# Antibody substitutions against a Lachnospiraceae core-binding domain

A helical tyrosine, with an aspartate as its next neighbour, marks this site on a core-binding (CB) domain-containing protein from Lachnospiraceae. The sequence shown may be just one domain of that protein.

Target sequence: MNNTQIPIDELYDQLTLILQEEKYAKSTIQLYQEHVKRIKKFMLANNITDYSSSVADQYYKKEVESRDYNYTTKRFFRTVIRRCCGILKL

Starting antibody Fv, heavy and light variable domains: VH: EVQLVQSGAEVKKPGESLKISCRGSGYTFTIQKIGWVRQMPGKGLEWMGIIDPGLDETRYSPSFQGQVTISADKSINTAYLQWSSLKASDTAMYYCARFNPKLRRGPAYYEYWGQGTLVTVSS VL: DIQMTQSPSSLSASVGDRVTITCRASQSVSNYLNWYQQKPGKTPKLLIYAASNLQSGVPSRFSGSGSGTDFTLTISSLQPEDFATYYCQQMTYSLPYSFGQGTKVEIK

Computed backbone of the complex, before any changes:
């Protein structure tokens, strides 16, 4: 198993599974899922096929840091990215 | 209890339209994907495509791209498979199945299946 | 597209026989391979997931093995209720999630 990268659709399914096991509310799971969809769109636009820590850094810098989001919103994006990178180490 | 209940058998003529349904219950419909599988008379299982109802994302097998439309209505927990113009070769059993990833870093699988919808297209 | 080829296409066996069904992928699918059983006139039923994991409620006479391109489903002692068609399916997140053509097991 390659633990440095993962297909984005596999990441999506694994995150969904983990949040369900942790008893997160349906609406919260959907928020995480929508954020992964944003990461997927970024990857497609940049011809990236697999998620990695490097991809996560590129995404955050280009699509989150560069935007006028408040602290709480940026904190949530970092939390989602941290959870996604945690899946790589499974 | 997770259940997938499909609409009843259909007898149609070539050229007619058709939309069959798969209603999910016993789970949160919008966080799991629904796949469609065709089985022609006396033949094996064929994967047609998959929809994520929460994200409105649909993916098709190349063999079925442009031949059918997969959709969902989240308000009634229902996925759909539809044809704009049926052909005799569309005569088959159609199953829906829930896509369920249970292993960390492993395959999903179809644990829950609908009962099937028989579609017969004949002159 | 990843092609899944099952062997044999059909077989006849007696109650108590050891039955082996193989599935070959056209390229590596790692352990992302599932096995299903379909009895005549019934919906498919999951037997084995991730090549070797027995689904809850499936009799222990069923087992799966293999990784990469070559996979095996084994029934250690065939029972009358095992008369069915068996399908492998790859689920590598590389679409389409193709099935093998099926193996029909008939009781001699």
């Amino acid at each position: 198993m390659n633990n440095t990268q993962i297909p984005i659709d596999e990441l999506y399914d694994q995150l969904t599974l983990i949040l369900q096991e942790e008893k997160y509310a349906k609406s919260t799971i959907q928020l995480y899922q929508e954020h992964v969809k944003r990461i997927k769109k970024f990857m497609l636009a940049n011809n990236i096929t697999d998620y990695s820590s490097s991809v996560a850094d590129q995404y955050y810098k280009k699509e989150v840091e560069s935007r006028d989001y408040n602290y709480t919103t940026k904190r949530f994006f970092r939390t989602v990215i941290r959870r996604c990178c945690g899946i790589l180490k499974l | 209890e997770v259940q997938l209940v499909q609409s009843g058998a259909e007898v149609k003529k070539p050229g007619e339209s058709l939309k069959i349904s798969c209603r999910g219950s016993g789970y949160t419909f919008t966080i799991q994907k629904i796949g469609w599988v065709r089985q022609m008379p006396g033949k094996g299982l064929e994967w047609m495509g998959i929809i994520d109802p929460g994200l409105d994302e649909t993916r098709y097998s190349p063999s079925f791209q442009g031949q059918v439309t997969i959709s969902a209505d989240k308000s009634i927990n229902t996925a759909y498979l539809q044809w704009s113009s049926l052909k005799a070769s569309d005569t088959a059993m159609y199953y829906c199945a829930r896509f369920n990833p249970k292993l960390r870093r492993g395959p999903a699988y179809y644990e829950y299946w609908g009962q099937g919808t028989l579609v017969t297209v004949s002159s | 597209d990843i092609q899944m080829t099952q062997s044999p296409s059909s077989l006849s066996a007696s109650v108590g026989d050891r039955v082996t069904i193989t599935c070959r992928a056209s390229q590596s699918v790692s352990n992302y391979l599932n096995w299903y059983q379909q009895k005549p006139g019934k919906t498919p039923k999951l037997l084995i997931y991730a090549a070797s994991n027995l689904q809850s409620g499936v009799p222990s006479r069923f087992s799966g093995s293999g990784s990469g391109t070559d996979f095996t489903l084994t029934i250690s002692s065939l029972q009358p209720e095992d008369f069915a068609t068996y399908y492998c399916q790859q689920m590598t997140y590389s679409l389409p999630y193709s099935f093998g053509q099926g193996t029909k097991v008939e009781i001699k």

Numbering is sequential along each chain. Antibody residues are labelled heavy or light, and all others belong to the target. Every structure here is predicted, and the effect of each substitution is inferred from computation rather than measured.

That tyrosine is Tyr12, and it lies near the acidic Asp9, Glu10 and Asp13. A second helical stretch presents Lys26, Gln30, Gln33, Glu34, Lys37 and Lys40. Each candidate is made from the running best and compared with it, beginning with the starting antibody.

## Heavy p.Gly54Ser and p.Phe99Arg

What heavy p.Gly54Ser and p.Phe99Arg do to predicted binding is weaken it sharply. Heavy Gly54 in CDR-H2 only grazes Glu34, while heavy Phe99 in CDR-H3 rests against Asp13. Arginine might seem a natural partner for that aspartate, but the candidate yields no reliable binding geometry, and neither substitution can be blamed alone.

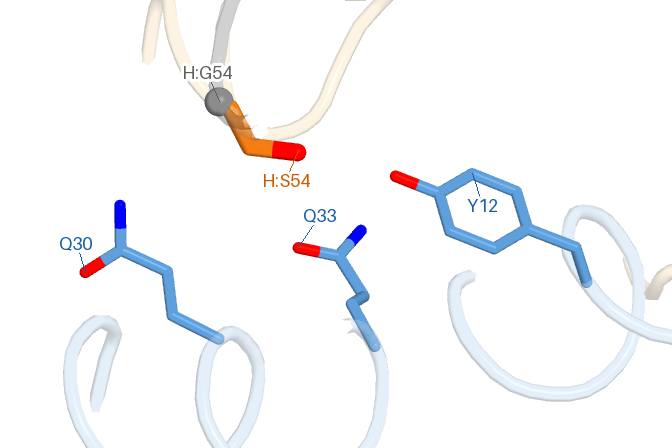
Heavy p.Gly54Ser is overlaid on the earlier pose near Tyr12, Gln30 and Gln33, with the old side chain gray, the new one orange and target residues blue. These views use one predicted model apiece and draw its polar contacts as dashes; the text counts only contacts that most of the models share.

## Heavy p.Leu55Ile

Scoring of heavy p.Leu55Ile places its predicted binding far below the running best. Heavy Leu55 in CDR-H2 lies against Tyr12 and Lys37 and hydrogen-bonds to Lys37 through the backbone. Isoleucine is similarly hydrophobic, branching closer to the main chain, yet no dependable pose emerges. The contacts do not explain so large a drop.

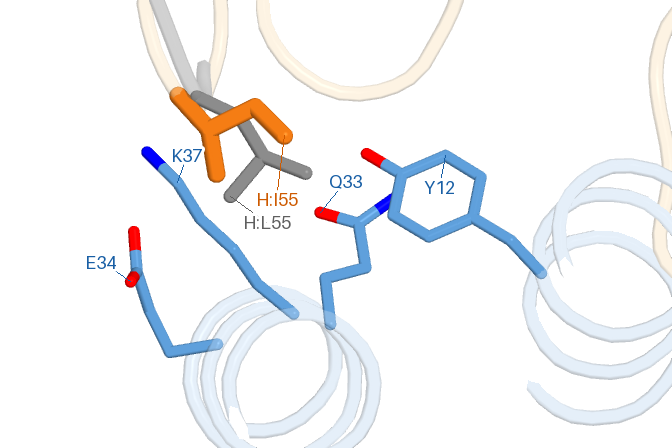
Heavy p.Leu55Ile is overlaid on the earlier pose beside Tyr12, Gln33, Glu34 and Lys37.

## Heavy p.Pro101Val

The heavy p.Pro101Val variant is predicted to bind more tightly than the running best. Valine sits against Asp13 just as proline does, and light Tyr93 gains contact with Pro7. Removing proline's ring constraint while staying compact may let CDR-H3 settle more comfortably. This substitution is carried forward.

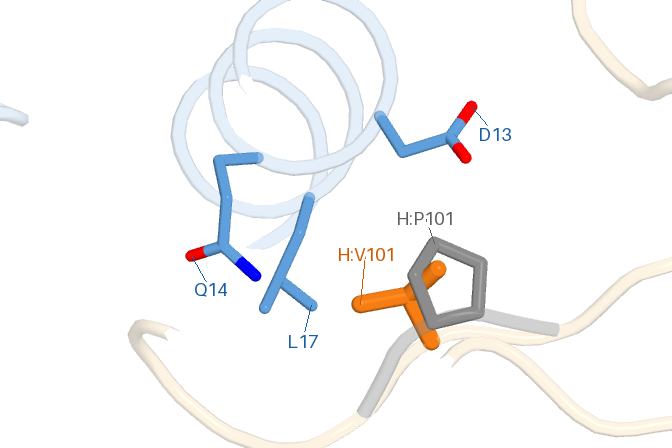
Heavy p.Pro101Val is shown with Asp13, Gln14 and Leu17.

## Heavy p.Arg105Met and light p.Tyr32Phe

Together, heavy p.Arg105Met and light p.Tyr32Phe weaken predicted binding. Heavy Arg105 in CDR-H3 forms a salt bridge with Glu10, touches Ile6 and hydrogen-bonds to Gln5 and Gln14, whereas methionine holds no lasting contact. In CDR-L1, light Phe32 still touches Glu10 but lacks the hydroxyl that hydrogen-bonds to it.

Both substitutions thus take polar partners from the same carboxylate, a plausible cost. Nearby, heavy Leu103 trades its Gln14 bond for packing on Leu17 and Ile18, and heavy Arg104 loses Ile18 and its Glu21 salt bridge.

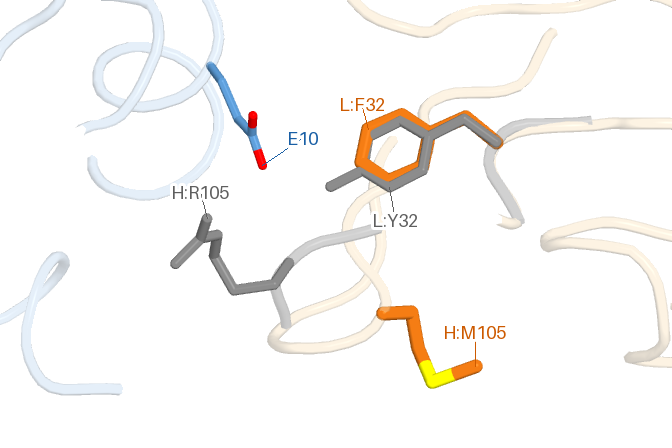
Heavy p.Arg105Met and light p.Tyr32Phe are shown at Glu10, with the old antibody overlaid on the new pose.

## Heavy p.Leu55Ala and p.Arg105Tyr

Scoring puts heavy p.Leu55Ala with p.Arg105Tyr far below the running best in predicted binding. Alanine offers little of the surface that heavy Leu55 now lays against Tyr12, Glu34 and Lys37, and tyrosine cannot reproduce the salt bridge from heavy Arg105 to Glu10. Either loss could matter, but without a trustworthy pose their roles stay uncertain.

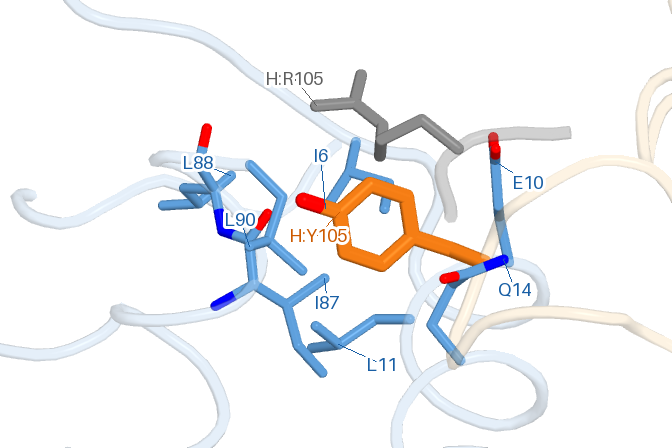
Heavy p.Arg105Tyr is overlaid on the earlier pose among Ile6, Glu10, Gln14 and Leu90.

## Heavy p.Ile31Val and light p.Tyr93Trp

The variant with heavy p.Ile31Val and light p.Tyr93Trp is expected to bind much less tightly than the running best. Heavy Ile31 in CDR-H1 reaches Gln20, Ile29, Gln30 and Gln33, with a backbone hydrogen bond to Gln33. The shorter valine touches only Thr16 and Gln20.

In CDR-L3, tryptophan preserves light Tyr93's packing on Pro7, Asp9, Glu10 and Asp13, but not its hydrogen bond to Asp13. CDR-H3 also rearranges, and heavy Arg104 loses Ile18 and Glu21. The penalty may come from either substitution or both.

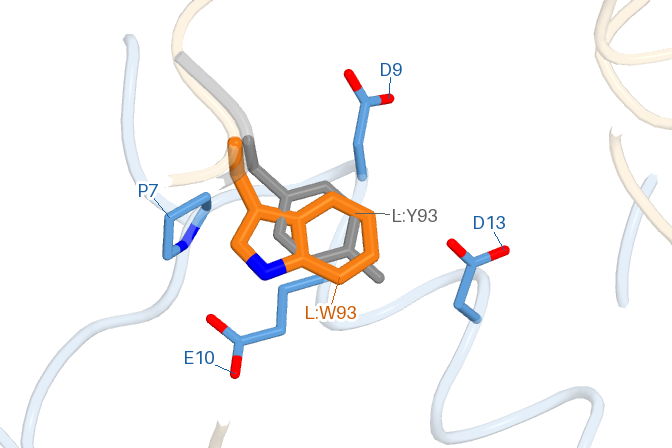
Light p.Tyr93Trp is shown with Pro7, Asp9, Glu10 and Asp13.

## Light p.Tyr93Leu

What light p.Tyr93Leu does to predicted binding is weaken it greatly. No convincing complex is found. Leucine has neither the flat ring that spreads from Pro7 to Asp13 nor the hydroxyl that bonds to Asp13. Considered alongside tryptophan, this suggests that the acidic patch favors a ring with a well-placed hydrogen-bond donor.

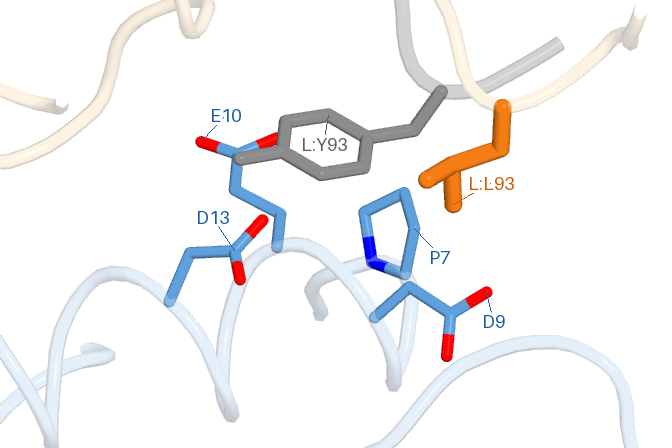
Light p.Tyr93Leu is shown beside Pro7, Asp9, Glu10 and Asp13.

## Heavy p.Lys33Arg

Scoring of heavy p.Lys33Arg places its expected binding far below the running best. Heavy Lys33 in CDR-H1 lies along Tyr12 and forms a salt bridge with Asp13. Arginine keeps the charge, yet the candidate has no reliable pose. Its broader guanidinium tip may not fit where lysine's small amino group does.

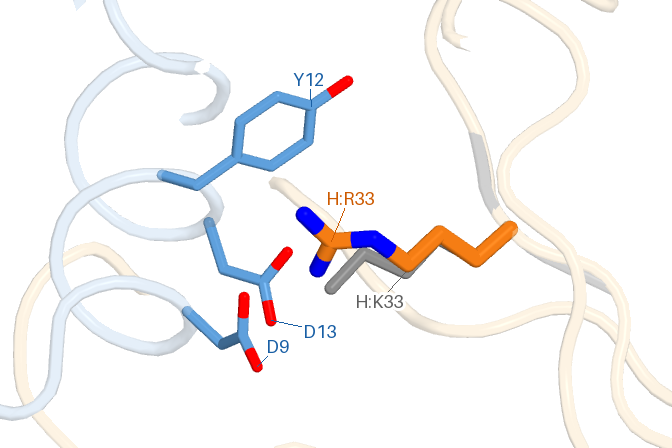
Heavy p.Lys33Arg is overlaid on the earlier pose near Asp9, Tyr12 and Asp13.

## Heavy p.Ile31Gly and p.Val101Phe

The variant with heavy p.Ile31Gly and p.Val101Phe is modelled as binding far less tightly than the running best. Glycine gives up isoleucine's contacts with Ile29, Gln30 and Gln33 and only brushes Gln20. Heavy Thr28 also loses Lys26, and heavy Thr30 loses its hydrogen bond to Gln30. Phenylalanine keeps Asp13 and adds Leu17, so the loosening of CDR-H1 looks the likelier cause, though the ring's bulk may contribute.

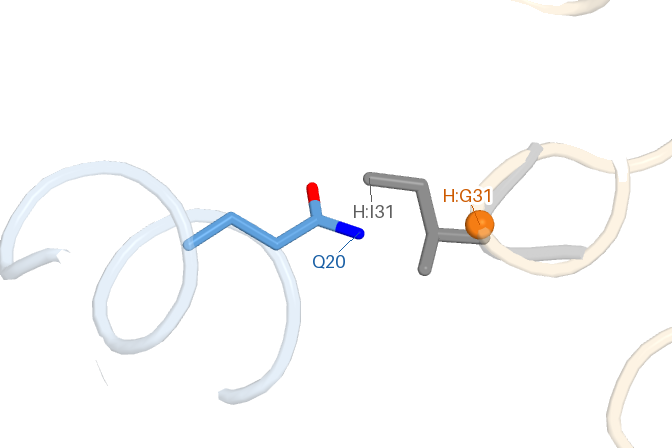
Heavy p.Ile31Gly is shown near Gln20, with the old antibody overlaid on the new pose.

## Heavy p.Leu103Phe and p.Gly106Gln

The computed effect of heavy p.Leu103Phe with p.Gly106Gln is to weaken binding. Heavy Leu103's backbone hydrogen bond to Gln14 disappears, and phenylalanine merely skims Gln14 and Leu17. Glutamine makes only faint contact with Gln14, offering no more than glycine. Between them, heavy Arg105 leaves Ile6 and Glu10 and bonds to the Ile87 backbone. The added bulk seems to displace this part of CDR-H3.

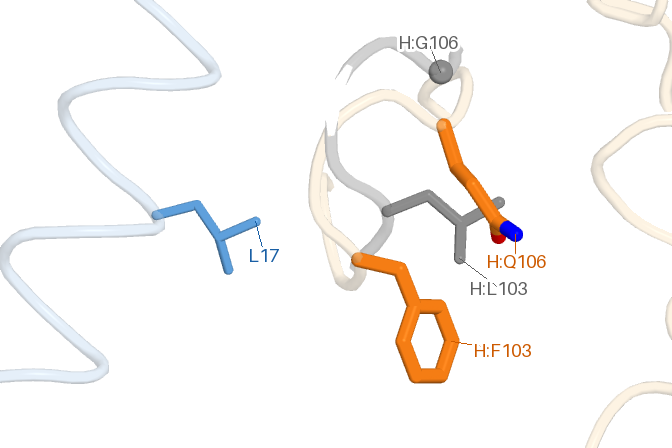
Heavy p.Leu103Phe and p.Gly106Gln are shown with Leu17.

## Heavy p.Val101Arg

Scoring places heavy p.Val101Arg below the running best in predicted binding. Arginine extends from Asp13 to Gln14 and Leu17 but forms no salt bridge. Heavy Leu103 and heavy Arg105 lose their backbone bonds to Gln14, although heavy Arg104 gains one, and heavy Arg105 slips off Ile6. A long side chain here apparently gains contact at its neighbours' expense.

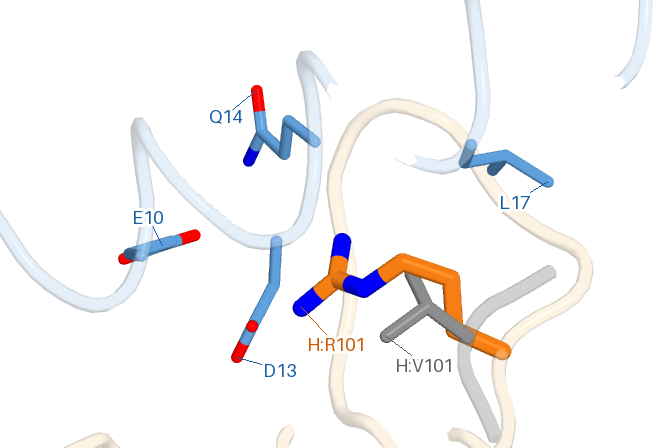
Heavy p.Val101Arg is shown with Glu10, Asp13, Gln14 and Leu17.

## Heavy p.Glu57Met and p.Arg105Tyr

The variant with heavy p.Glu57Met and p.Arg105Tyr is predicted to bind much less tightly than the running best. Heavy Glu57 in CDR-H2 sits near the like-charged Asp9 but pairs with Lys40. Methionine would remove both the repulsion and that salt bridge, while tyrosine would remove heavy Arg105's bridge to Glu10. No credible pose results, and the two effects cannot be separated.

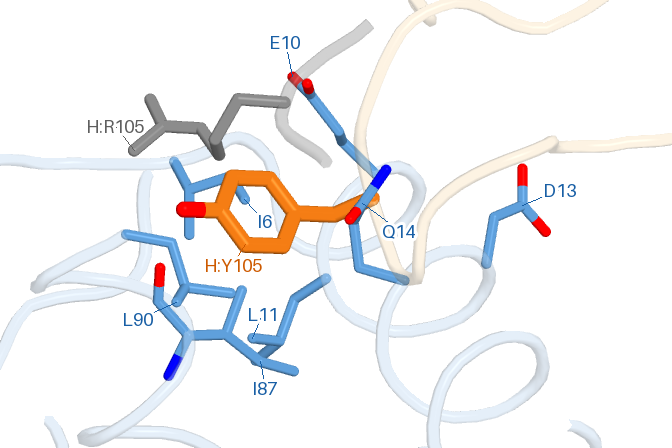
Heavy p.Arg105Tyr is overlaid on the earlier pose among Ile6, Glu10, Asp13 and Gln14.

## Heavy p.Leu55Ile with heavy Val101 present

What heavy p.Leu55Ile does to predicted binding in this background is strengthen it. Isoleucine retains leucine's contacts with Tyr12, Glu34 and Lys37, including the backbone hydrogen bond, and adds Gln33. Elsewhere, heavy Arg104 loses Leu90. The substitution is carried forward.

The same change fares far worse alongside heavy Pro101, so isoleucine is not simply the better residue. Its benefit may depend on how CDR-H3 seats the antibody, or the reversal may reflect uncertainty in the predictions.

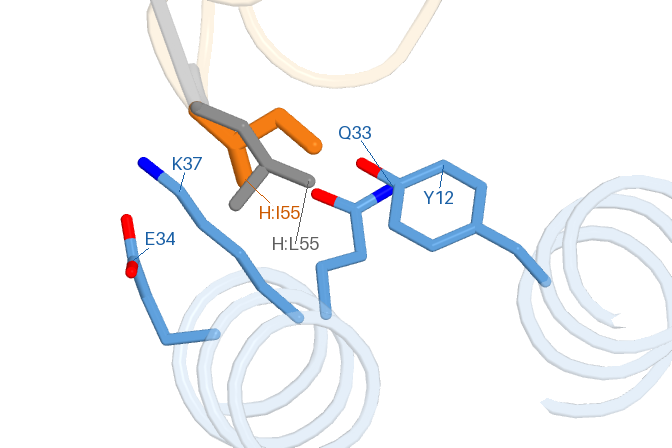
Heavy p.Leu55Ile is shown with Tyr12, Gln33, Glu34 and Lys37.

## Heavy p.Thr28Asp and p.Asp52Met

Scoring of heavy p.Thr28Asp with p.Asp52Met places predicted binding above the running best. In CDR-H1, aspartate touches Lys26 as threonine does, and brings a complementary charge, though no salt bridge appears. In CDR-H2, methionine gives up heavy Asp52's hydrogen bond to Tyr12 but stays against that residue. Heavy Arg105 loses its bond to the Gln5 backbone.

With no new contacts to explain the gain, possible reasons are attraction to Lys26, a nonpolar partner for Tyr12, and less negative charge near the target's acidic patch. Neither substitution is tested alone, and both are carried forward.

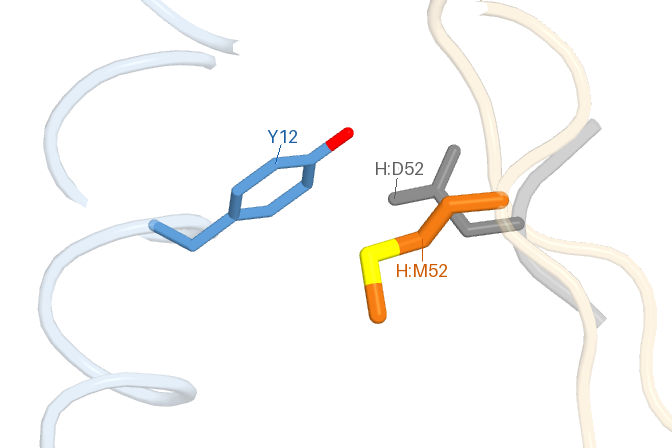
Heavy p.Asp52Met is shown against Tyr12.

## Heavy p.Ile31His and p.Lys102Ile

The variant with heavy p.Ile31His and p.Lys102Ile is expected to bind far less tightly than the running best. No dependable complex is obtained. Histidine puts a polar ring where heavy Ile31 fits against Gln20, Ile29 and Gln33. Heavy Lys102 in CDR-H3 hardly meets Leu17, which makes heavy position 31 the stronger suspect, although losing the lysine's charge could also matter.

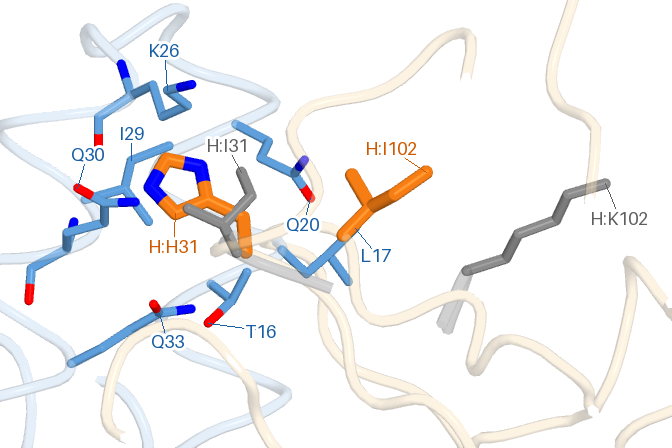
Heavy p.Ile31His and p.Lys102Ile are overlaid on the earlier pose near Leu17, Gln20, Ile29 and Gln33.

## The resulting antibody

The best design overall carries heavy p.Thr28Asp, p.Asp52Met, p.Leu55Ile and p.Pro101Val, with the light chain unchanged. It is predicted to bind far better than the starting antibody, with moderate confidence in the modelled interface.

Final sequence: VH: EVQLVQSGAEVKKPGESLKISCRGSGYDFTIQKIGWVRQMPGKGLEWMGIIMPGIDETRYSPSFQGQVTISADKSINTAYLQWSSLKASDTAMYYCARFNVKLRRGPAYYEYWGQGTLVTVSS VL: DIQMTQSPSSLSASVGDRVTITCRASQSVSNYLNWYQQKPGKTPKLLIYAASNLQSGVPSRFSGSGSGTDFTLTISSLQPEDFATYYCQQMTYSLPYSFGQGTKVEIK

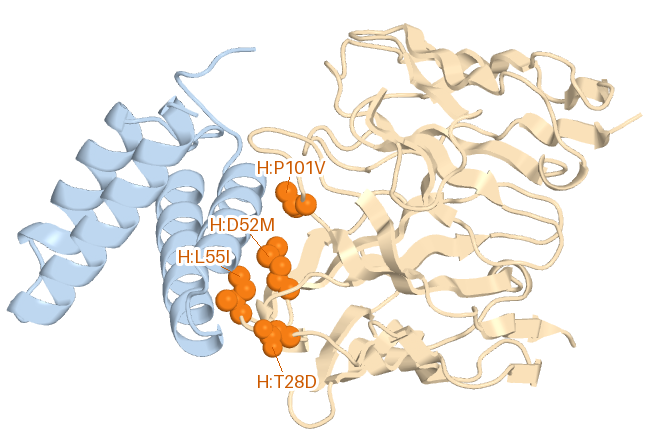
The final complex shows the target in pale blue, the antibody in pale orange and the side chains that differ from the start as orange spheres.

## What this target wants from a binder

The predictions favor precisely placed polar partners for the acidic patch. Heavy Lys33 and light Tyr93 engage Asp13, and each fares badly when replaced on its own. Heavy Arg105 and light Tyr32 hold Glu10, and every candidate that changes either falls back, though always with another substitution present. Salt bridges from heavy Arg59 to Asp9, heavy Arg104 to Glu21 and heavy Glu57 to Lys40 extend the interface.

Around Tyr12 and the second helical stretch, the predictions favor medium-sized nonpolar side chains: heavy Ile31, heavy Met52 (supported only together with heavy Asp28) and heavy Ile55 (supported only with heavy Val101 present). Heavy position 101 does best with compact valine.

They argue against shrinking heavy Ile31, stripping Glu10 of its polar partners, or adding bulk to CDR-H3 that disturbs its backbone bonds to Gln14. Even a conservative substitution needs checking in the background where it will be used.